# Swaps in an antibody Fv against a bacterial DUF1292 domain-containing protein

Target, a DUF1292 domain-containing protein: MAKKSKEQSFALCIENKECEDLEKRKIYRVLPDDEATQEGYLRIVDDSGEDYLYPESYFVLVELPREAQDALQIAS

Starting Fv: VH: QVQLVQSGAEVKKPGASVKVSCKAFGYTFTFHGQHWVRQAPGQGLEWVGWIKPSSGETNYAQKFQGRVTMTRDTSISTAYMELSRLRSDDTAVYYCAREGPIPSGLDIWGQGTMVTVSS VL: DIQMTQSPSSVSASVGDRVTIACRASESISSKLNWYQQRPGKAPQLLIYAASKLQSGVPSRFSGSGSGTDFTLTINSLQPEDFATYYCQQYYSSSWTFGGGTKLEIK

This is the structural model for those sequences.
């Protein structure tokens, strides 16, 4: 029996105060982290290629079809 | 208060292994990267590697590949560094240090653990 | 690995002096450079992150500048408590590296 596969989550950056590795209007991959989400953070794979916690208020969650993911080179 | 508390000094013979612990207090352990940095007597700082407590993912300096293992136990907010096949030039103070909020440097350091390797 | 070269290796100066410490990376690291202070017998403390941003609680007489390969830490109006060793450190690559350190001695 196949488990439901993980959904990839994405976030549009709308705020980047003092963040070297975020650009406004850029879309980032969001990794699952329930503890962080409960505290108001998102775990983002930022421009460094590593994941860090950012305030969720810096982003708007978005859904990307696979075609858009491929064109942006953001697929996991 | 936010702090990192390390296990006590160790004296080892060449060829042995050592495991140093680093317990986090006053912050959410899984929210911050955990680094290890060493300093031989009278020498500079040398980065050993990091572990991401949230996932257990690690990254080691090339010099230590194959000899170092970093682990963590999130239930007790503790990181570990094990260094094997010890030799005299591994004699150093070993620090654990927390990566600060994004993106920044190592903003909280443990007190250091002296590891002495002598025959 | 990205090599970080500090100069000078040591410097003597008087209280009240302005001191500059240089750090050069073997390849561009953008502004991904930290500065640390280590007093004798103590763990290092973060002074500057992102080349120029002052860590909370650090006196304003400390400043950092530079981008790419060439970076400078400046201490204006040196105080007795600034007697320490200073390290730069890059976090541009996944393999972090420190400079060799600069020991600041008071005349």
């Amino acid at each position: 029996m196949a488990k439901k596969s993980k959904e990839q989550s994405f976030a549009l950056c709308i705020e980047n105060k003092e963040c070297e590795d975020l650009e406004k209007r850029k879309i980032y991959r969001v990794l699952p982290d329930d503890e962080a989400t409960q505290e108001g953070y998102l775990r983002i794979v930022d421009d460094s290629g590593e994941d860090y916690l950012y305030p969720e208020s810096y982003f708007v969650l978005v859904e990307l079809p696979r075609e858009a993911q491929d064109a942006l080179q953001i697929a996991s | 208060q936010v702090q990192l508390v390390q296990s006590g000094a160790e004296v080892k013979k060449p060829g042995a292994s050592v495991k140093v612990s680093c317990k986090a207090f006053g912050y959410t352990f899984t929210f911050h990267g955990q680094h290890w940095v060493r300093q031989a007597p009278g020498q500079g700082l040398e980065w050993v590697g990091w572990i991401k407590p949230s996932s257990g993912e690690t990254n080691y300096a090339q010099k230590f590949q194959g000899r170092v293992t970093m682990t963590r136990d999130t239930s007790i907010s503790t990181a570990y560094m094990e260094l094997s096949r010890l030799r005299s030039d591994d004699t150093a103070v070993y620090y654990c240090a927390r990566e600060g909020p994004i993106p920044s440097g190592l903003d909280i350091w443990g007190q250091g653990t002296m590891v002495t390797v002598s025959s | 690995d990205i090599q970080m070269t500090q100069s000078p290796s040591s410097v003597s100066a008087s209280v009240g002096d302005r001191v500059t410490i240089a750090c050069r990376a073997s390849e561009s690291i953008s502004s991904k450079l930290n500065w640390y202070q280590q007093r004798p017998g103590k763990a290092p403390q973060l002074l500057i992150y992102a080349a120029s941003k002052l860590q909370s609680g650090v006196p304003s007489r400390f400043s950092g500048s530079g981008s790419g390969t060439d970076f400078t830490l400046t201490i204006n109006s040196l105080q007795p408590e600034d007697f320490a060793t200073y390290y730069c450190q890059q976090y541009y690559s996944s393999s972090w590296t420190f400079g060799g350190g600069t020991k600041l001695e008071i005349k």

The site combined target strand residues Y41, R43 and E50 to Y54, helical residues E35, A36 and E39, and loop residues E18 to D21 and L31 to D33. Numbering runs sequentially along each chain, not by an antibody scheme. All structures and outcomes here were computed, not measured.

## Trial 1: heavy-chain T30->E

Once heavy-chain T30->E was made, the predicted interaction was severely undermined. In CDR-H1, the threonine had hydrogen-bonded to target E35 and, through its backbone, to target R43. The variant could not be placed reliably, though repulsion between the new glutamate and target E35 was a plausible cause. The starting Fv remained the working design.

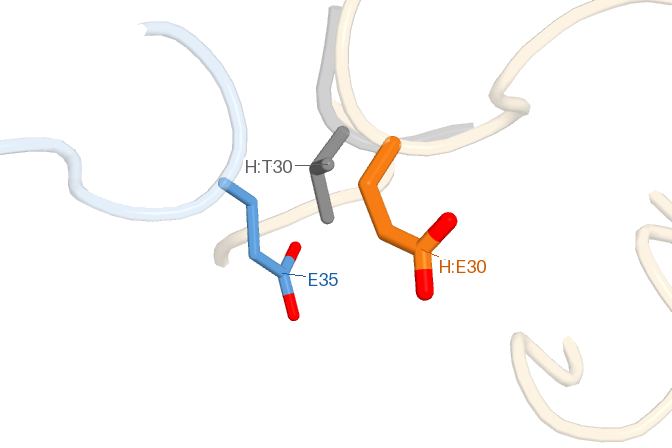
Heavy-chain T30->E beside target E35, with the old side chain gray, the new one orange and target residues blue. Here and below, any dashes link polar atoms that lie close in one sampled model; the description keeps to bonds found in a majority of the models.

## Trial 2: heavy-chain I102->L

When heavy-chain I102->L was introduced, what we saw was steady predicted binding. Both side chains rested against target Y54 from CDR-H3, suggesting that this hydrophobic contact tolerated different branching. The swap was not kept.

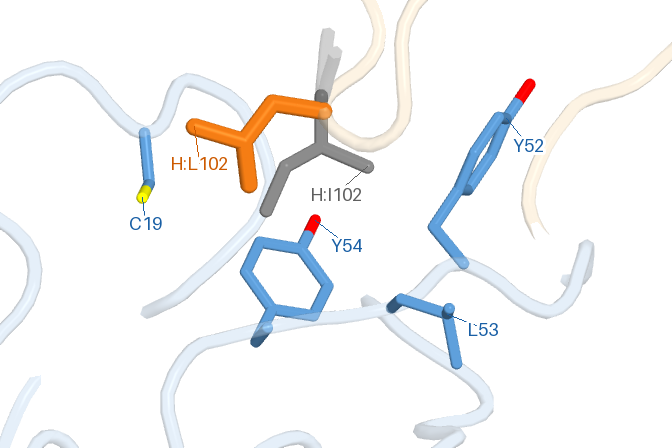
Heavy-chain I102->L with target C19, Y52, L53 and Y54.

## Trial 3: heavy-chain K52->R

With heavy-chain K52->R in place, predicted binding fell sharply. The CDR-H2 lysine had formed salt bridges with target E50 and D51, while the arginine variant had no dependable binding geometry. Since the charge was preserved, the broader guanidinium group may have fitted poorly. Lysine stayed.

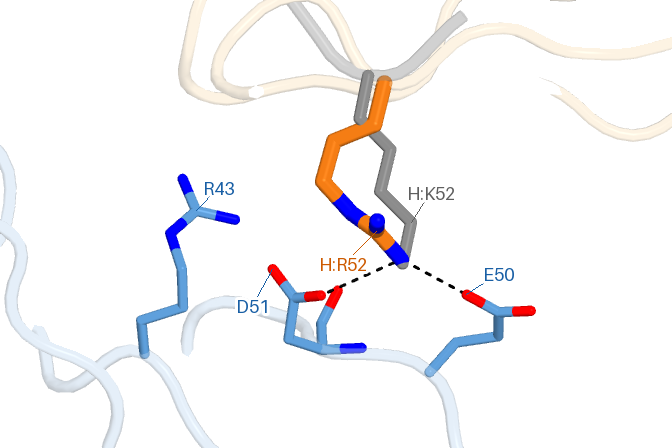
Heavy-chain K52->R with target R43, E50 and D51.

## Trial 4: light-chain A50->K

Once light-chain A50->K was made, the modelled interaction was weakened. The CDR-L2 alanine had only grazed target E20, whereas lysine lay against it and hydrogen-bonded to the backbone of target E18. Those added contacts did not explain the loss, and alanine was retained.

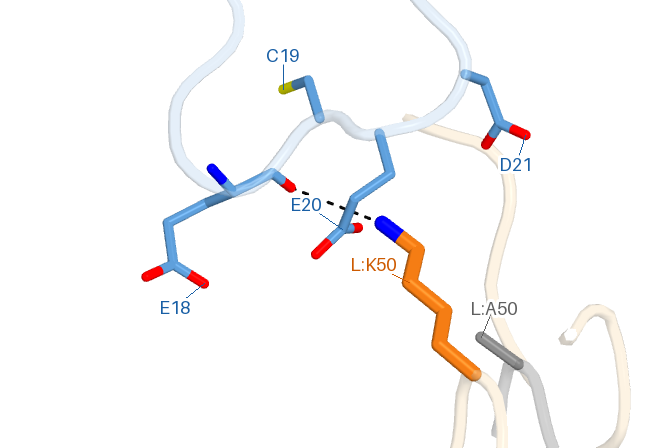
Light-chain A50->K beside target E18 to D21.

## Trial 5: heavy-chain E99->P

Introducing heavy-chain E99->P gave much looser predicted binding. The CDR-H3 glutamate had leaned on target Y52 and hydrogen-bonded to it. Proline cannot make that side-chain bond and also constrains the backbone. Either could have mattered, but no trustworthy complex emerged, and the swap was dropped.

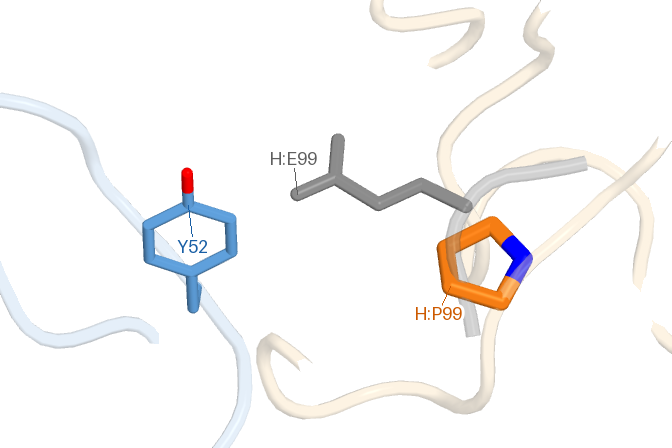
Heavy-chain E99->P near target Y52.

## Trial 6: heavy-chain E99->D

With heavy-chain E99->D in place, computed binding fell steeply, and the Fv's placement was again uncertain. Aspartate keeps the charge but is one methylene shorter, so glutamate's reach or shape seemed to matter beyond charge alone. The working design was unchanged.

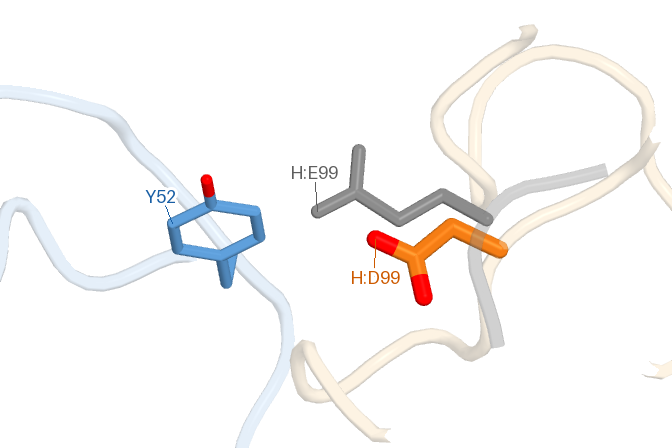
Heavy-chain E99->D near target Y52.

## Trial 7: heavy-chain S54->Y and E57->K

Once heavy-chain S54->Y and E57->K were made, the predicted interaction was strengthened. Both sat in CDR-H2. Serine had hardly reached target D33 and R43, but tyrosine spread across those residues and L31, and hydrogen-bonded to the backbone of target P32. Heavy-chain E57 had held a negative charge near target E50 and D51, and lysine replaced that likely repulsion with a salt bridge to E50.

Meanwhile, heavy-chain K52 exchanged its salt bridges for a hydrogen bond to the backbone of target D51, and heavy-chain T30 lost its bond to target E35. This trial could not divide the credit between the swaps. Both entered the working design.

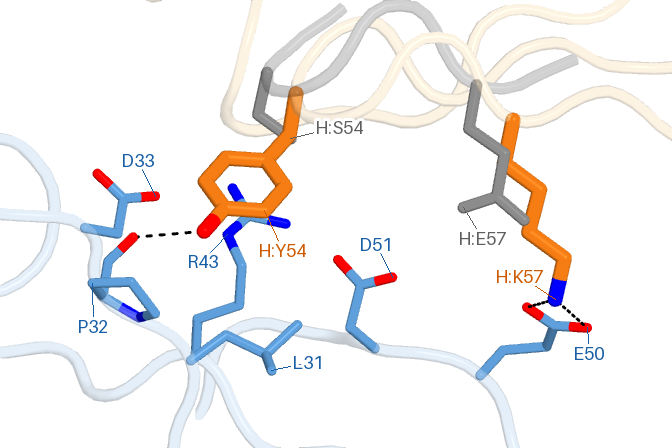
Heavy-chain S54->Y and E57->K with target L31, P32, D33, R43, E50 and D51.

## Trial 8: heavy-chain E99->R

When heavy-chain E99->R was introduced, we saw far looser predicted binding. By now the glutamate only brushed target Y52, as did arginine. Heavy-chain K52 regained its salt bridges, and heavy-chain I102 shifted from target Y54 to C19. These changes did not readily explain so large a loss. Given the proline and aspartate results, glutamate may have helped support the shape of CDR-H3. It was kept.

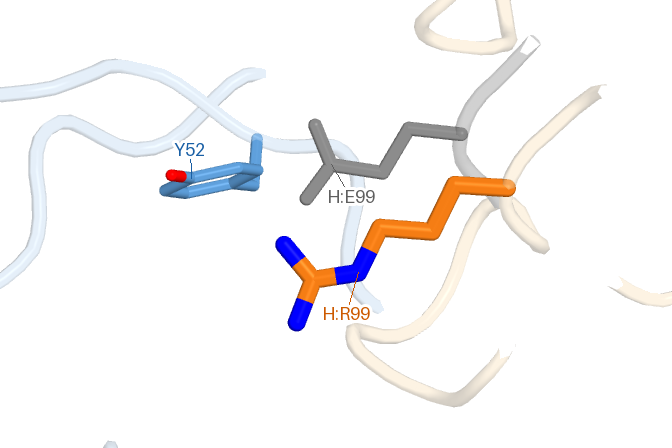
Heavy-chain E99->R near target Y52.

## Trial 9: heavy-chain T28->S and F31->Y

With heavy-chain T28->S and F31->Y in place, modelled binding dropped heavily. In CDR-H1, threonine had made glancing contact with target E35, while phenylalanine had nestled among target E35, A36, E39 and L53. No reliable bound structure was obtained. Tyrosine's hydroxyl may have been hard to accommodate, but neither swap was tested alone, and both were discarded.

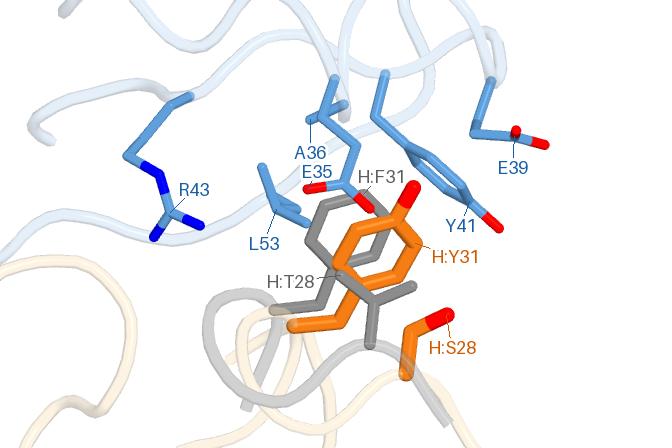
Heavy-chain T28->S and F31->Y with target E35, A36, E39, Y41, R43 and L53.

## Trial 10: heavy-chain F31->W

Once heavy-chain F31->W was made, the computed interaction was badly undermined. Tryptophan still met target A36, E39 and L53, but traded E35 for Y41. That exchange hardly accounted for the size of the drop, though the larger ring may have sat awkwardly between helix and strands. Phenylalanine stayed.

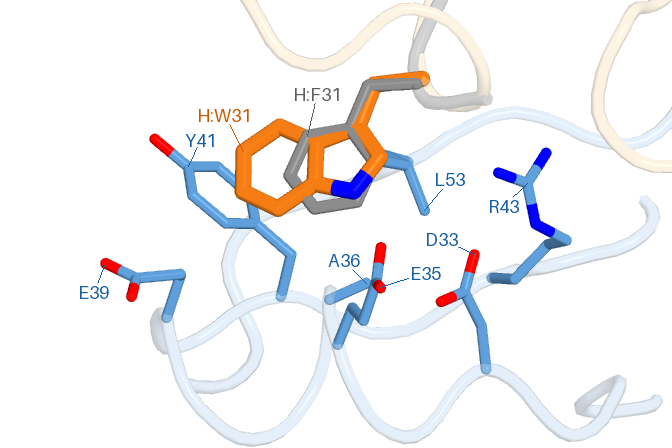
Heavy-chain F31->W among target E35, A36, E39, Y41 and L53.

## Trial 11: heavy-chain F31->P and light-chain S31->A

Introducing heavy-chain F31->P with light-chain S31->A gave looser predicted binding. Proline kept contact with target E35, A36 and L53, lost E39, and made a backbone hydrogen bond to R43. In CDR-L1, serine had skimmed target E20, and alanine bonded to it through its own backbone.

Heavy-chain T28 and T30 gained hydrogen bonds to target E39 and E35, respectively. However, heavy-chain T30 lost its backbone bond to target R43, heavy-chain W50 left target E50, and the backbones of heavy-chain P101 and target L53 were no longer bonded. The rearrangement could not be assigned to either swap, and neither was carried forward.

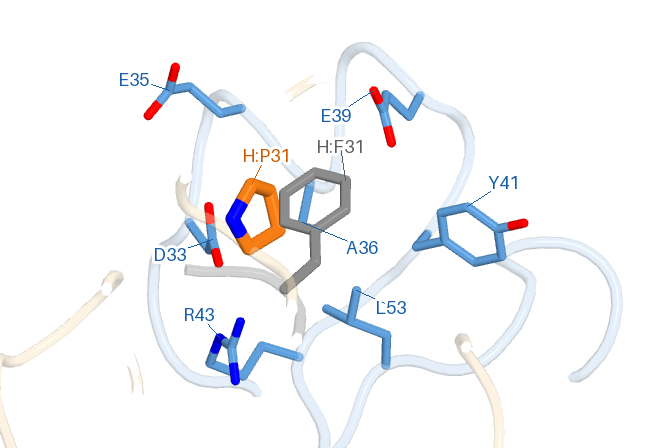
Heavy-chain F31->P with target E35, A36, E39, R43 and L53.

## Trial 12: heavy-chain G33->D

With heavy-chain G33->D in place, predicted binding rose. The CDR-H1 glycine had made no consistent contact, and aspartate only just reached target Y52. Elsewhere, heavy-chain K52 settled against target D51, and heavy-chain P101 against target L53. The benefit may therefore have been indirect, perhaps because replacing a flexible glycine steadied the neighbouring loops. The swap joined the working design.

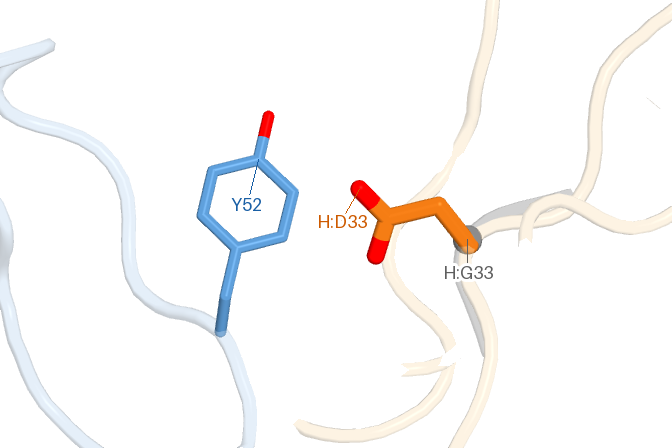
Heavy-chain G33->D near target Y52.

## Trial 13: heavy-chain Y54->S

Once heavy-chain Y54->S was made, the modelled interaction was weakened. Tyrosine's packing against target L31, D33 and R43 and its bond to the P32 backbone gave way to faint contact with target R43 and D51. Because heavy-chain K57 remained, this reversal isolated a contribution from the tyrosine, probably through its broad ring and hydroxyl. Tyrosine was retained.

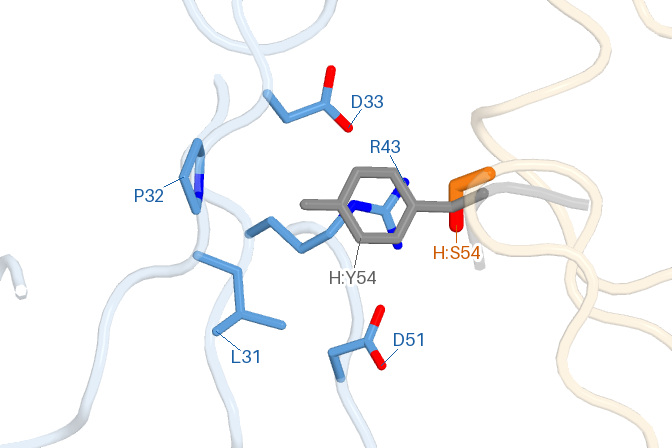
Heavy-chain Y54->S with target L31, P32, D33, R43 and D51.

## Trial 14: heavy-chain I102->P

When heavy-chain I102->P was introduced, what we saw was tighter predicted binding. Isoleucine had contacted target Y54, while proline lay against both Y52 and Y54. Proline rings often pair well with aromatic faces and can stiffen a loop, which may explain a gain that leucine had not offered.

Light-chain Y91 also recovered the hydrogen bond to target E20 seen in the starting Fv. In exchange, heavy-chain P101 lost its packing and backbone bond with target L53, and heavy-chain P103 moved off target Y52. The swap was carried forward.

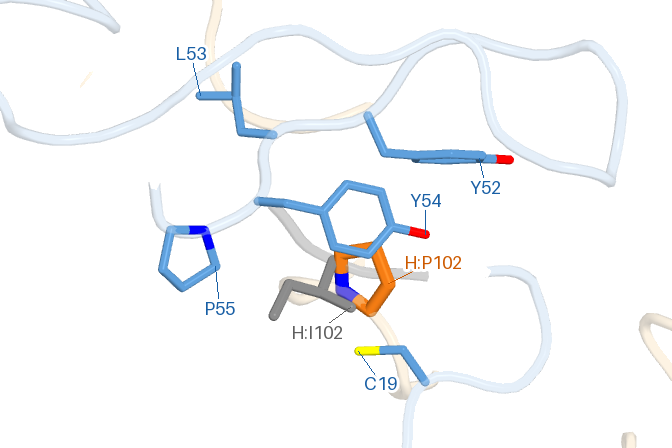
Heavy-chain I102->P with target C19 and Y52 to P55.

## Trial 15: light-chain Y49->F

With light-chain Y49->F in place, computed binding stayed level. This framework tyrosine had made marginal contact with target E18, and phenylalanine made no lasting contact, so the hydroxyl appeared to contribute little. The working design kept tyrosine.

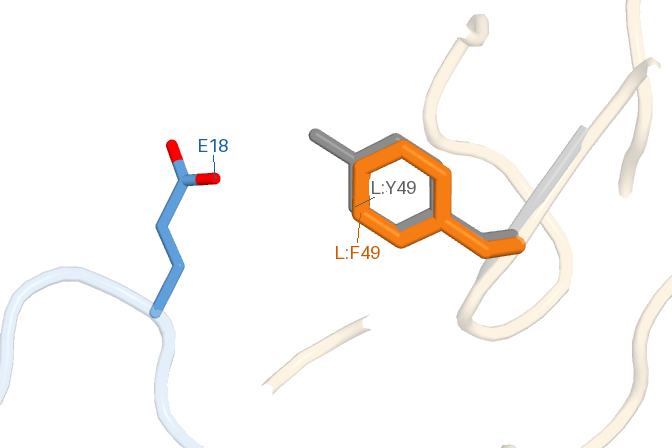
Light-chain Y49->F near target E18.

## Trial 16: heavy-chain K52->A and P103->K

Once heavy-chain K52->A and P103->K were made, the predicted interaction was undermined. In the working design, heavy-chain K52 had lain along target E50 and D51, with a salt bridge to D51 and a hydrogen bond to its backbone. Alanine lost all of this. In CDR-H3, proline had rested on target E18 and C19, whereas the new lysine met target Y52 and formed salt bridges with target D21 and D46.

Heavy-chain P102 also gained contact with target L53, and light-chain S30 replaced light-chain Y91 in bonding to target E20. The losses at heavy-chain position 52 may have outweighed the new bridges, but removing the proline could also have hurt. Neither swap was kept.

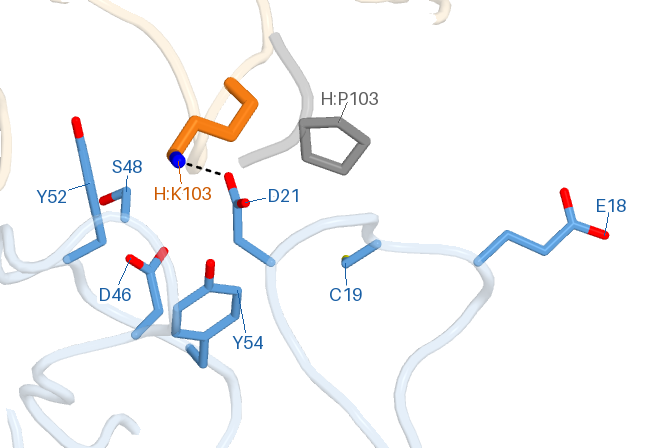
Heavy-chain P103->K with target E18, C19, D21, D46 and Y52.

## The final design

The best design carried heavy-chain G33->D, S54->Y, E57->K and I102->P. It was predicted to bind far better than the start, with a confidently modelled interface.

Final Fv: VH: QVQLVQSGAEVKKPGASVKVSCKAFGYTFTFHDQHWVRQAPGQGLEWVGWIKPYSGKTNYAQKFQGRVTMTRDTSISTAYMELSRLRSDDTAVYYCAREGPPPSGLDIWGQGTMVTVSS VL: DIQMTQSPSSVSASVGDRVTIACRASESISSKLNWYQQRPGKAPQLLIYAASKLQSGVPSRFSGSGSGTDFTLTINSLQPEDFATYYCQQYYSSSWTFGGGTKLEIK

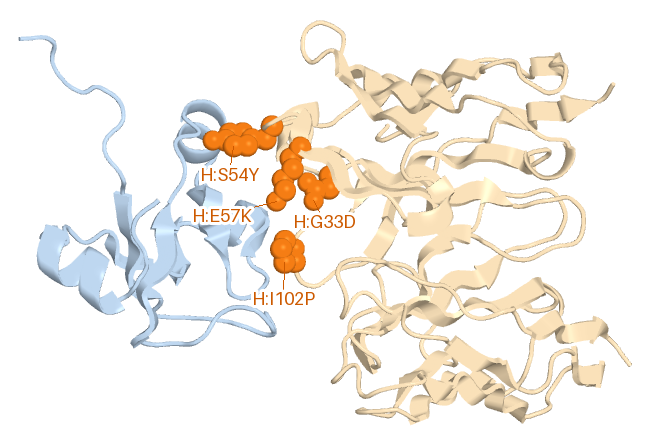
The whole final complex, with the target pale blue, the binder pale orange and side chains that differ from the start as orange spheres.

## What this target wanted from a binder

In heavy-chain CDR-H2, the predictions favored tyrosine at 54, covering target L31, D33 and R43, and lysines at 52 and 57, facing the acidic target pair E50 and D51, although the swap at 57 was never isolated. In CDR-H1, they favored threonine at 30, phenylalanine at 31 against the target helix and L53, and aspartate at 33, apparently in a supporting role. In CDR-H3, they favored glutamate at 99 and proline at 102 against target Y52 and Y54. Light-chain K32, K53 and Y91 contacted the target's E18 to D21 loop but were never varied.

The predictions argued against glutamate at heavy-chain 30, tryptophan at 31, arginine at 52, proline, aspartate or arginine at 99, and lysine at light-chain 50. Acidic as the site was, they favored positive charge only in particular places, and even swaps that preserved charge could be costly when side-chain length or shape changed.